# Changing a minibinder against an antirestriction protein

A tryptophan, with its broad two-ring side chain, marks one of the strands in this site on an antirestriction protein. Nearby lie tyrosines, leucines and several charged residues. The starting design was a 79-residue minibinder. Structures and outcomes here are all predictions, with no affinity measurement behind them.

Target sequence: MNNKFTIRVYVVDLAAYSNGLLRGEWITLPTTKEELGEVLRFTTNGGENDYAIHGYEAPFAIGEYTSLTKLNDIMEVLSNKFEGVDHDIIQALADKLDNNEELVDVEYIVYYADDLIDLGYELVESNGLDIPHDVESYFDYEWYARDMVLNGNFVEGNGFYVEIIG

Starting binder: QEEDLEPVRLELNPGDLEIKRGDVNYWFRYDPEKGVFIAFEKNGDEFEEVDEYTAEELMEEFPLPPSVIRFIREISGLQ

The predicted pose of the binder on its target:
Amino acid sequence: MNNKFTIRVYVVDLAAYSNGLLRGEWITLPTTKEELGEVLRFTTNGGENDYAIHGYEAPFAIGEYTSLTKLNDIMEVLSNKFEGVDHDIIQALADKLDNNEELVDVEYIVYYADDLIDLGYELVESNGLDIPHDVESYFDYEWYARDMVLNGNFVEGNGFYVEIIG
Amino acid sequence: QEEDLEPVRLELNPGDLEIKRGDVNYWFRYDPEKGVFIAFEKNGDEFEEVDEYTAEELMEEFPLPPSVIRFIREISGLQ
Repeated sequence: MNNKFTIRVYVVDLAAYSNGLLRGEWITLPTTKEELGEVLRFTTNGGENDYAIHGYEAPFAIGEYTSLTKLNDIMEVLSNKFEGVDHDIIQALADKLDNNEELVDVEYIVYYADDLIDLGYELVESNGLDIPHDVESYFDYEWYARDMVLNGNFVEGNGFYVEIIG
Repeated sequence: QEEDLEPVRLELNPGDLEIKRGDVNYWFRYDPEKGVFIAFEKNGDEFEEVDEYTAEELMEEFPLPPSVIRFIREISGLQ
């Protein structure tokens, strides 16, 4: 059960590391200002040194010199935005977008479908397309979905499609 | 022998590890004669030796990123 979107980063004292001394810890984001302050005090030796990120567990890339305070602020927003969202969907969005800041602003729709035919049914319903009963058997749901995917901004996942609309 | 613990005043040196996991700090120093990392626990201003870890045991007990794993292997003479 993964109802909360979080990431983990491994933070080290950069000067210590350069001198052959490991001082570091994993931290889960988002976190409180108090905990973040404690991590910074530890990994900067009370502000004397710089810190660096030497590892991460996240659906997007995190640079070695990324600001922890900025990243934590972004993660507070993302955790709220993606509350209750399946990790596979978040990963699909992250793979499609260039950076985590685009995840903050992204508007998207999830269609649960195993293939283009199923997606076609979902798109007809979502778009409010009214197909008369007389001709429904002639409607090519797969072709409709394929055309929408080719002309739109879709990402395919396992058992779903995500359409990015903003 | 009046002491089963050997308090040590540690100044962190090249090759030492200070790994924090949650609220717990773990300190390690490599002993090349024994081929292990000596684990220390802080008691006031002093550190007490409490355990020994091979490099493999340490890396298995503490999930660490690849760059840090490489760092530990270099200290302990592994590849």

The binder's first strand and preceding loop made backbone hydrogen bonds with target Gly20, Leu22 and Gly24. Another loop and the second helix covered target Tyr10, Leu22, Trp26 and His54. Each candidate was made from, and compared with, the best design so far, called the incumbent. Changed residues always belong to the binder.

## Ile19 to Leu, Pro65 to Glu, Phe71 to Trp

Ile19 grazed target Tyr10, Leu22 and Gly24. Pro65 packed against target Tyr10, Trp26, His54 and Gly55, and Phe71 against target Tyr17 and residues 20–22. The predicted effect was strongly negative, and no reliable pose emerged. Charge among aromatic rings or a bulkier residue 71 may have disrupted the fit.

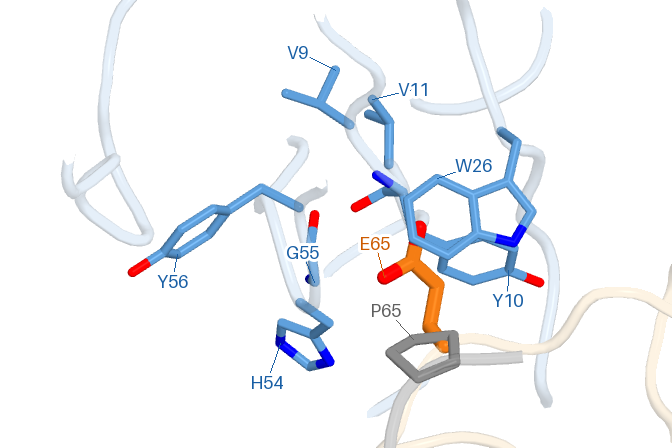
Pro65 to Glu, overlaid on the earlier pose near target Tyr10, Trp26 and His54, with the old side chain gray, the new orange and the target blue. Each close-up shows one of several predicted models, with close polar atoms joined by dashes; the text follows the consensus of the predictions, so the two can differ.

## Glu18 to Ile, Val68 to Ala

Glu18 formed a salt bridge with target Arg23 and touched target Phe42, while Val68 rested on target Tyr10 and Leu22. This candidate was a poorer predicted binder. Ile18 kept the backbone bonds but lost the bridge and the Phe42 contact. Ala68 hardly reached Leu22, probably leaving a gap.

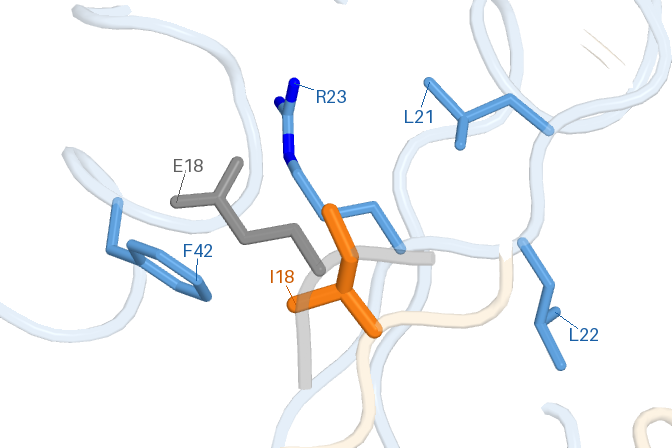
Glu18 to Ile beside target Leu22, Arg23 and Phe42.

## Leu12 to Asn, Leu64 to Phe

Leu12 lay against target Leu21, and Leu64 against target Tyr10. The predicted effect was negative. Both replacements only brushed the target, and binder Lys20 lost its backbone bond to target Gly24. Polar asparagine was plausibly a poor partner for a leucine.

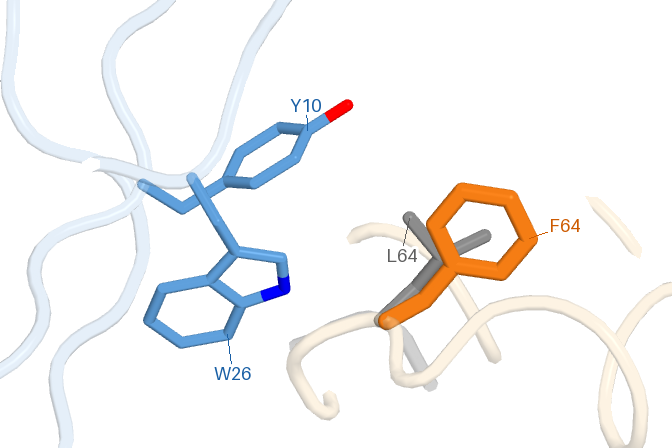
Leu64 to Phe near target Tyr10 and Trp26.

## Leu12 to Glu, Asp16 to Tyr

Leu12 covered target Leu21, and Asp16's backbone bonded to target Leu22. The result was a much poorer predicted binder, without a dependable pose. Charge beside Leu21 or bulk in the loop could have been responsible.

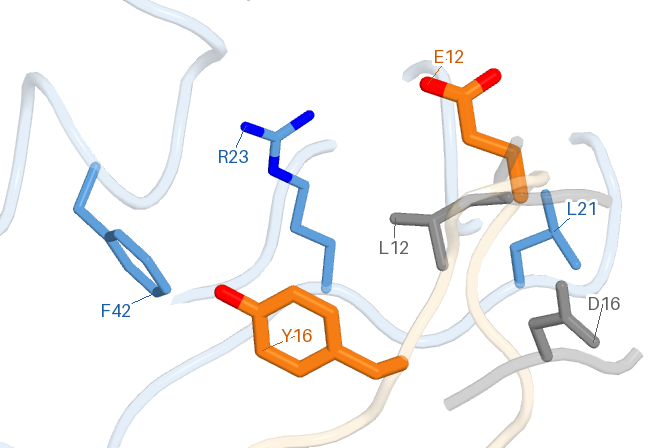
Leu12 to Glu and Asp16 to Tyr near target Leu21, Arg23 and Phe42.

## Glu18 to Ile

This candidate replaced only Glu18, the partner of target Arg23. Its predicted effect was negative. Ile18 preserved the backbone bonds and the packing on target Arg23 and Phe42, so the missing salt bridge was the likely cost.

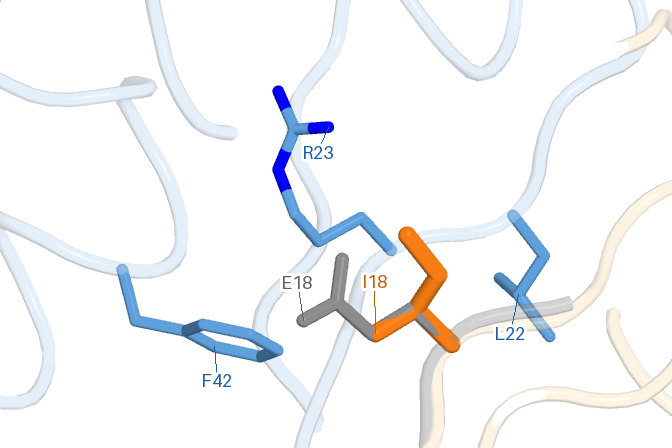
Glu18 to Ile against target Leu22, Arg23 and Phe42.

## Lys20 to Leu, Ser67 to Met

Lys20 lay along target Glu25 and Phe42, and Ser67 hydrogen-bonded to the backbone of target His54. A far poorer predicted binder resulted, which could not be placed confidently. Removing a positive charge beside a glutamate may have contributed.

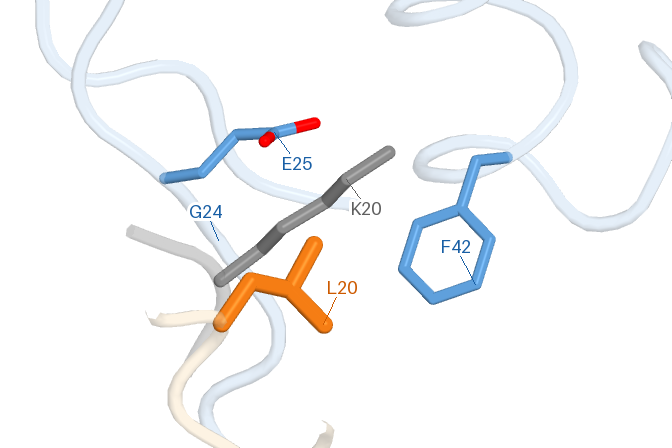
Lys20 to Leu near target Gly24, Glu25 and Phe42.

## Glu18 to Ile, Ser67 to Met

Glu18 still paired with target Arg23, and Ser67 with the backbone of target His54. Together the changes gave a better predicted binder, which became the incumbent. Met67 traded the hydrogen bond for packing on His54, and binder Asp16 gained contact with target Leu21. Since Ile18 alone had been unfavorable, Met67 made the difference in this background, probably because its long, flexible side chain could lie against the ring.

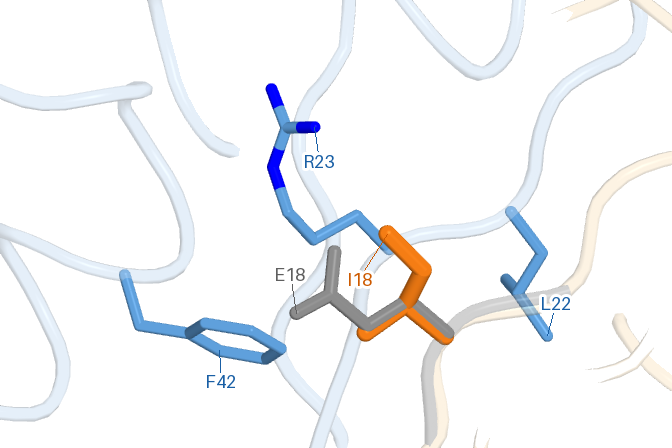
Glu18 to Ile with target Leu22, Arg23 and Phe42.

## Asn25 to Arg, Leu64 to Trp

Asn25 skimmed target Phe42, and Leu64 touched target Tyr10. The predicted effect was sharply negative, leaving the pose uncertain. Arginine might have been repelled by target Arg23, or tryptophan might have been too large.

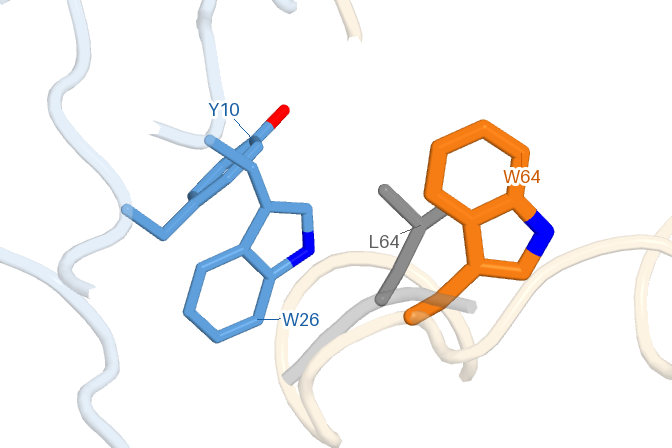
Leu64 to Trp near target Tyr10 and Trp26.

## Asp16 to Ser, Pro63 to Leu

Asp16 contacted target Leu21 and Leu22, and Pro63's backbone bonded to target Trp26. This was a much poorer predicted binder, with no trustworthy pose. Both changes fell in contacting loops and may have altered their shapes.

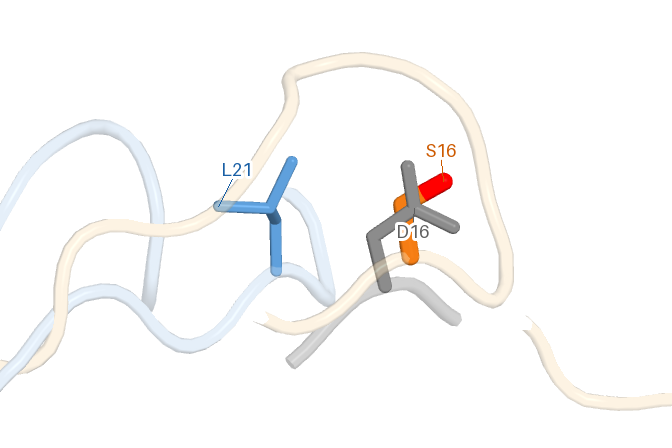
Asp16 to Ser, overlaid on the earlier pose beside target Leu21.

## Asn25 to Glu

Asn25 had only a glancing contact with target Phe42. Replacing it had a negative predicted effect. Glu25 packed more fully on the ring but formed no salt bridge, so it may have shed water without compensation.

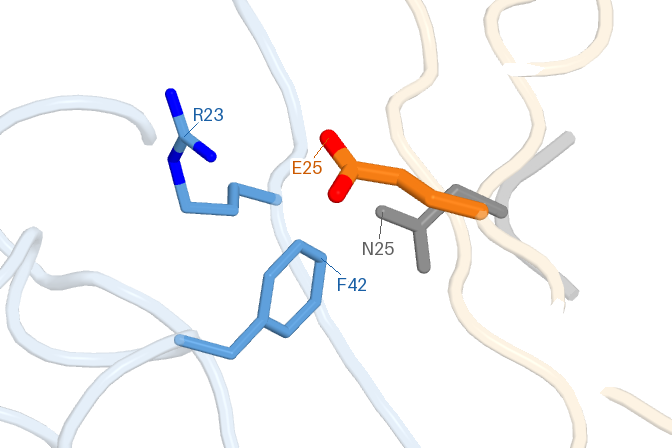
Asn25 to Glu near target Arg23 and Phe42.

## Pro65 to Asn, Val68 to Trp

Pro65 sat among target Tyr10, Trp26 and His54, with Val68 on target Tyr10 and Leu22. The predicted effect was heavily negative, and no convincing complex formed. Tryptophan could have overfilled valine's space, while asparagine lacked proline's rigid, nonpolar ring.

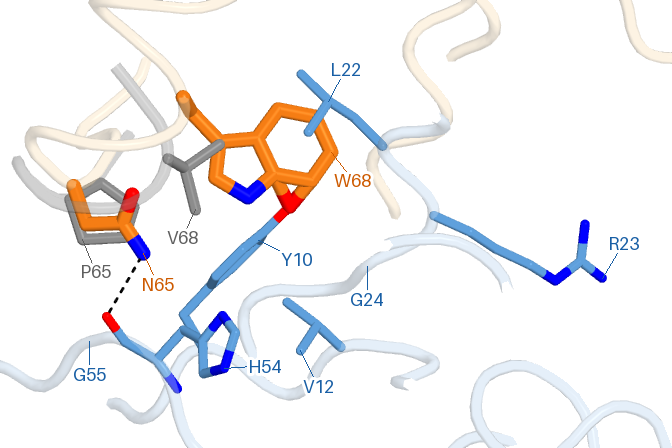
Val68 to Trp and Pro65 to Asn around target Tyr10, Leu22 and His54.

## Pro14 to Ala, Val68 to Leu, Phe71 to Met

Pro14 grazed target Asn19 and Gly20, while Val68 and Phe71 both packed against target Leu22. The candidate was a far poorer predicted binder and lacked a reliable pose. All three replacements were nonpolar, suggesting that shape mattered too.

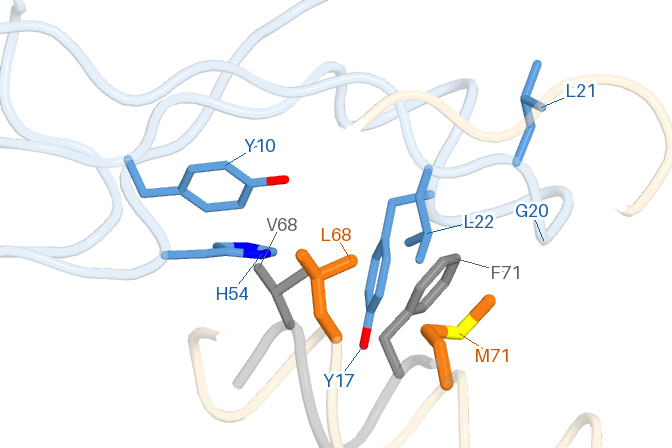
Phe71 to Met and Val68 to Leu around target Tyr10, Tyr17, Leu21 and Leu22.

## Glu3 to Ser, Lys20 to Arg, Ile75 to Val

Glu3 had no lasting target contact, Lys20 lay on target Glu25 and Phe42, and Ile75 brushed target Gly20. The predicted effect was strongly negative. Yet Arg20 gained salt bridges to target Glu25 and Glu38, and Val75 lost only a marginal touch. The contacts did not explain this result.

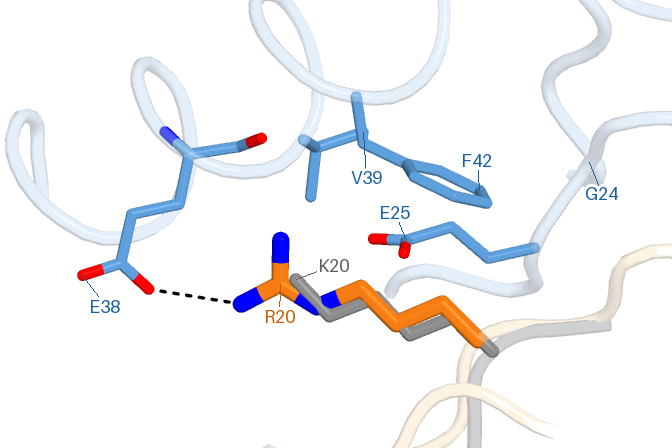
Lys20 to Arg among target Glu25, Glu38 and Phe42.

## Lys20 to Glu

This change reversed the charge lying beside target Glu25. It produced a much poorer predicted binder, with no credible pose. Repulsion from the target's cluster of glutamates was the likely reason.

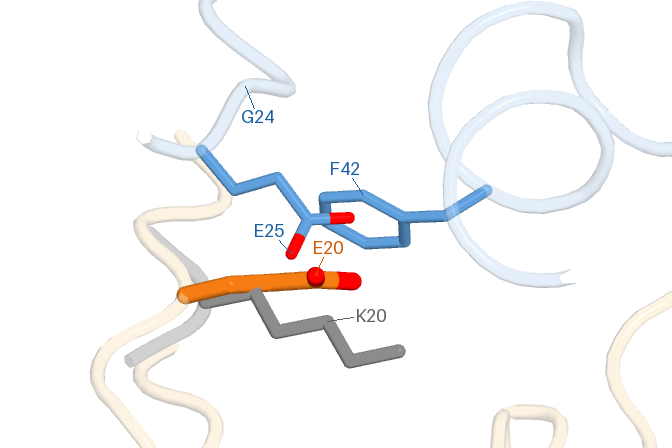
Lys20 to Glu, overlaid on the earlier pose near target Gly24, Glu25 and Phe42.

## Lys20 to Arg, Asn25 to Glu, Pro63 to Asp

Lys20 and Pro63 made backbone bonds to target Gly24 and Trp26, respectively, and Asn25 skimmed target Phe42. The predicted effect was positive, and this candidate became the incumbent.

Those backbone bonds disappeared, as did some packing by binder Leu64 and Pro65, but salt bridges formed. Arg20 paired with target Glu25 and Glu35, binder Glu25 with target Arg23, and Asp63 with target Arg8. Binder Met67 also reached target Tyr10. Complementary charge probably outweighed the losses, though no single change could be credited. Binder Glu25, unfavorable alone, now had a charged partner.

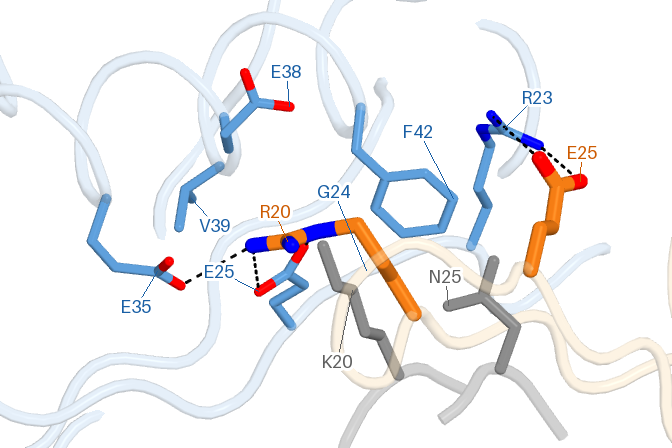
Lys20 to Arg and Asn25 to Glu among target Arg23, Glu25, Glu35, Glu38 and Phe42.

## Glu3 to Ser, Arg73 to Leu

Neither original residue touched the target consistently. The candidate was a far poorer predicted binder and adopted a different pose. Neither replacement made steady contact, so the cause was unclear. Ser3 had also appeared in an earlier large setback, but was never tested alone.

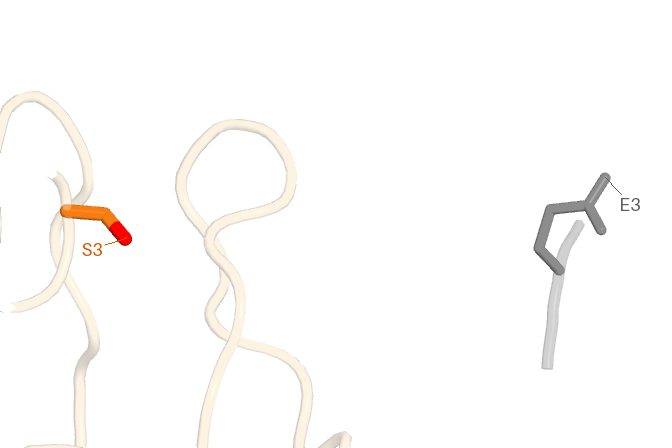
Glu3 to Ser, with the old binder overlaid on the new pose and no target residue close enough to draw.

## Phe47 to Trp

Phe47, on the fourth strand, had no steady target contact. The predicted effect was essentially neutral, and the incumbent stayed. Trp47 likewise remained off the interface, although binder Asp16 lost its packing on target Leu21.

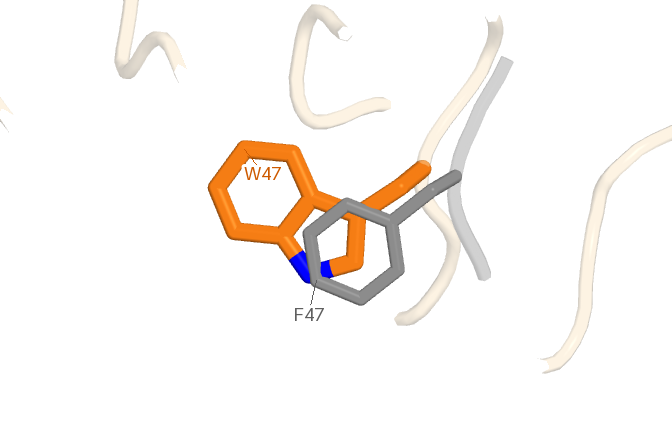
Phe47 to Trp, with no target residue close enough to draw.

## Glu48 to Val

Glu48 also lay on the fourth strand, without lasting target contact. The change yielded a better predicted binder and was kept. Val48 gained no contact that could explain this. Valine's preference for strands may have helped the binder's own fold.

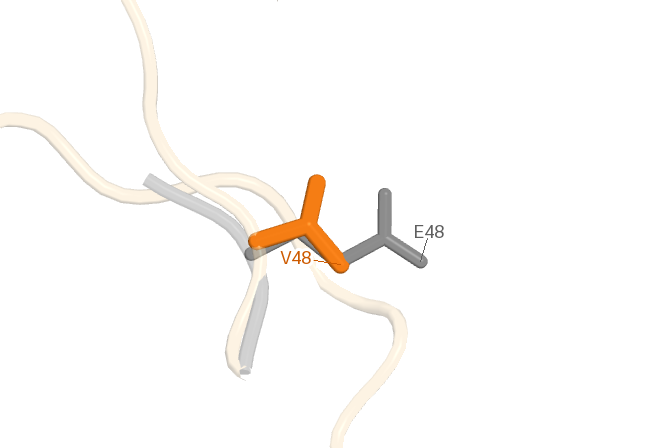
Glu48 to Val, with no target residue near enough to show.

## The final design and what the target favors

That candidate was the overall best: a far better predicted binder than the start, with a confidently modelled interface. It carried Glu18 to Ile, Lys20 to Arg, Asn25 to Glu, Glu48 to Val, Pro63 to Asp and Ser67 to Met.

Final binder: QEEDLEPVRLELNPGDLIIRRGDVEYWFRYDPEKGVFIAFEKNGDEFVEVDEYTAEELMEEFDLPPMVIRFIREISGLQ

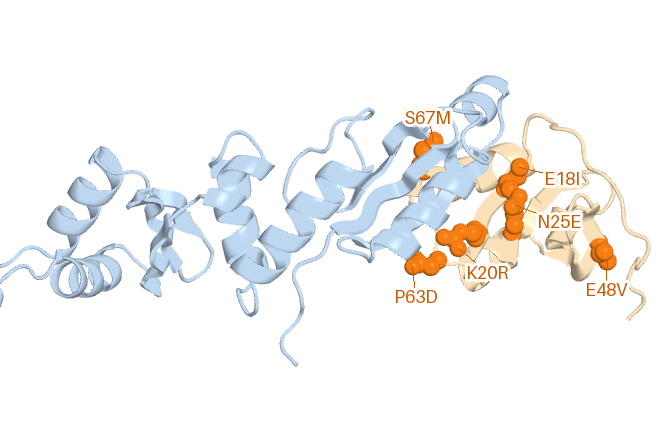
The final complex, with the target pale blue, the binder pale orange and side chains that differ from the start as orange spheres.

The predictions favor backbone pairing from binder positions 15, 16 and 18 to target Gly20, Leu22 and Gly24, supported by well-fitted nonpolar side chains. Leu12, Leu17 and Phe71 covered the target's Leu21 and Leu22. Pro65, Met67 and Val68 gathered on target Tyr10, with Pro65 also reaching target Trp26 and Met67 reaching target Tyr17 and His54.

Around that core, the predictions favor matched charges in combination: arginine at binder position 20 facing target Glu25, Glu35 and Glu38, and acidic residues at binder positions 25 and 63 facing target Arg23 and Arg8.

They most clearly disfavor a negative charge at binder position 20. Polar residues at 12 or 65, aromatics at 64, and replacements for Val68 or Phe71 also accompanied poorer predicted binding, though always alongside other changes.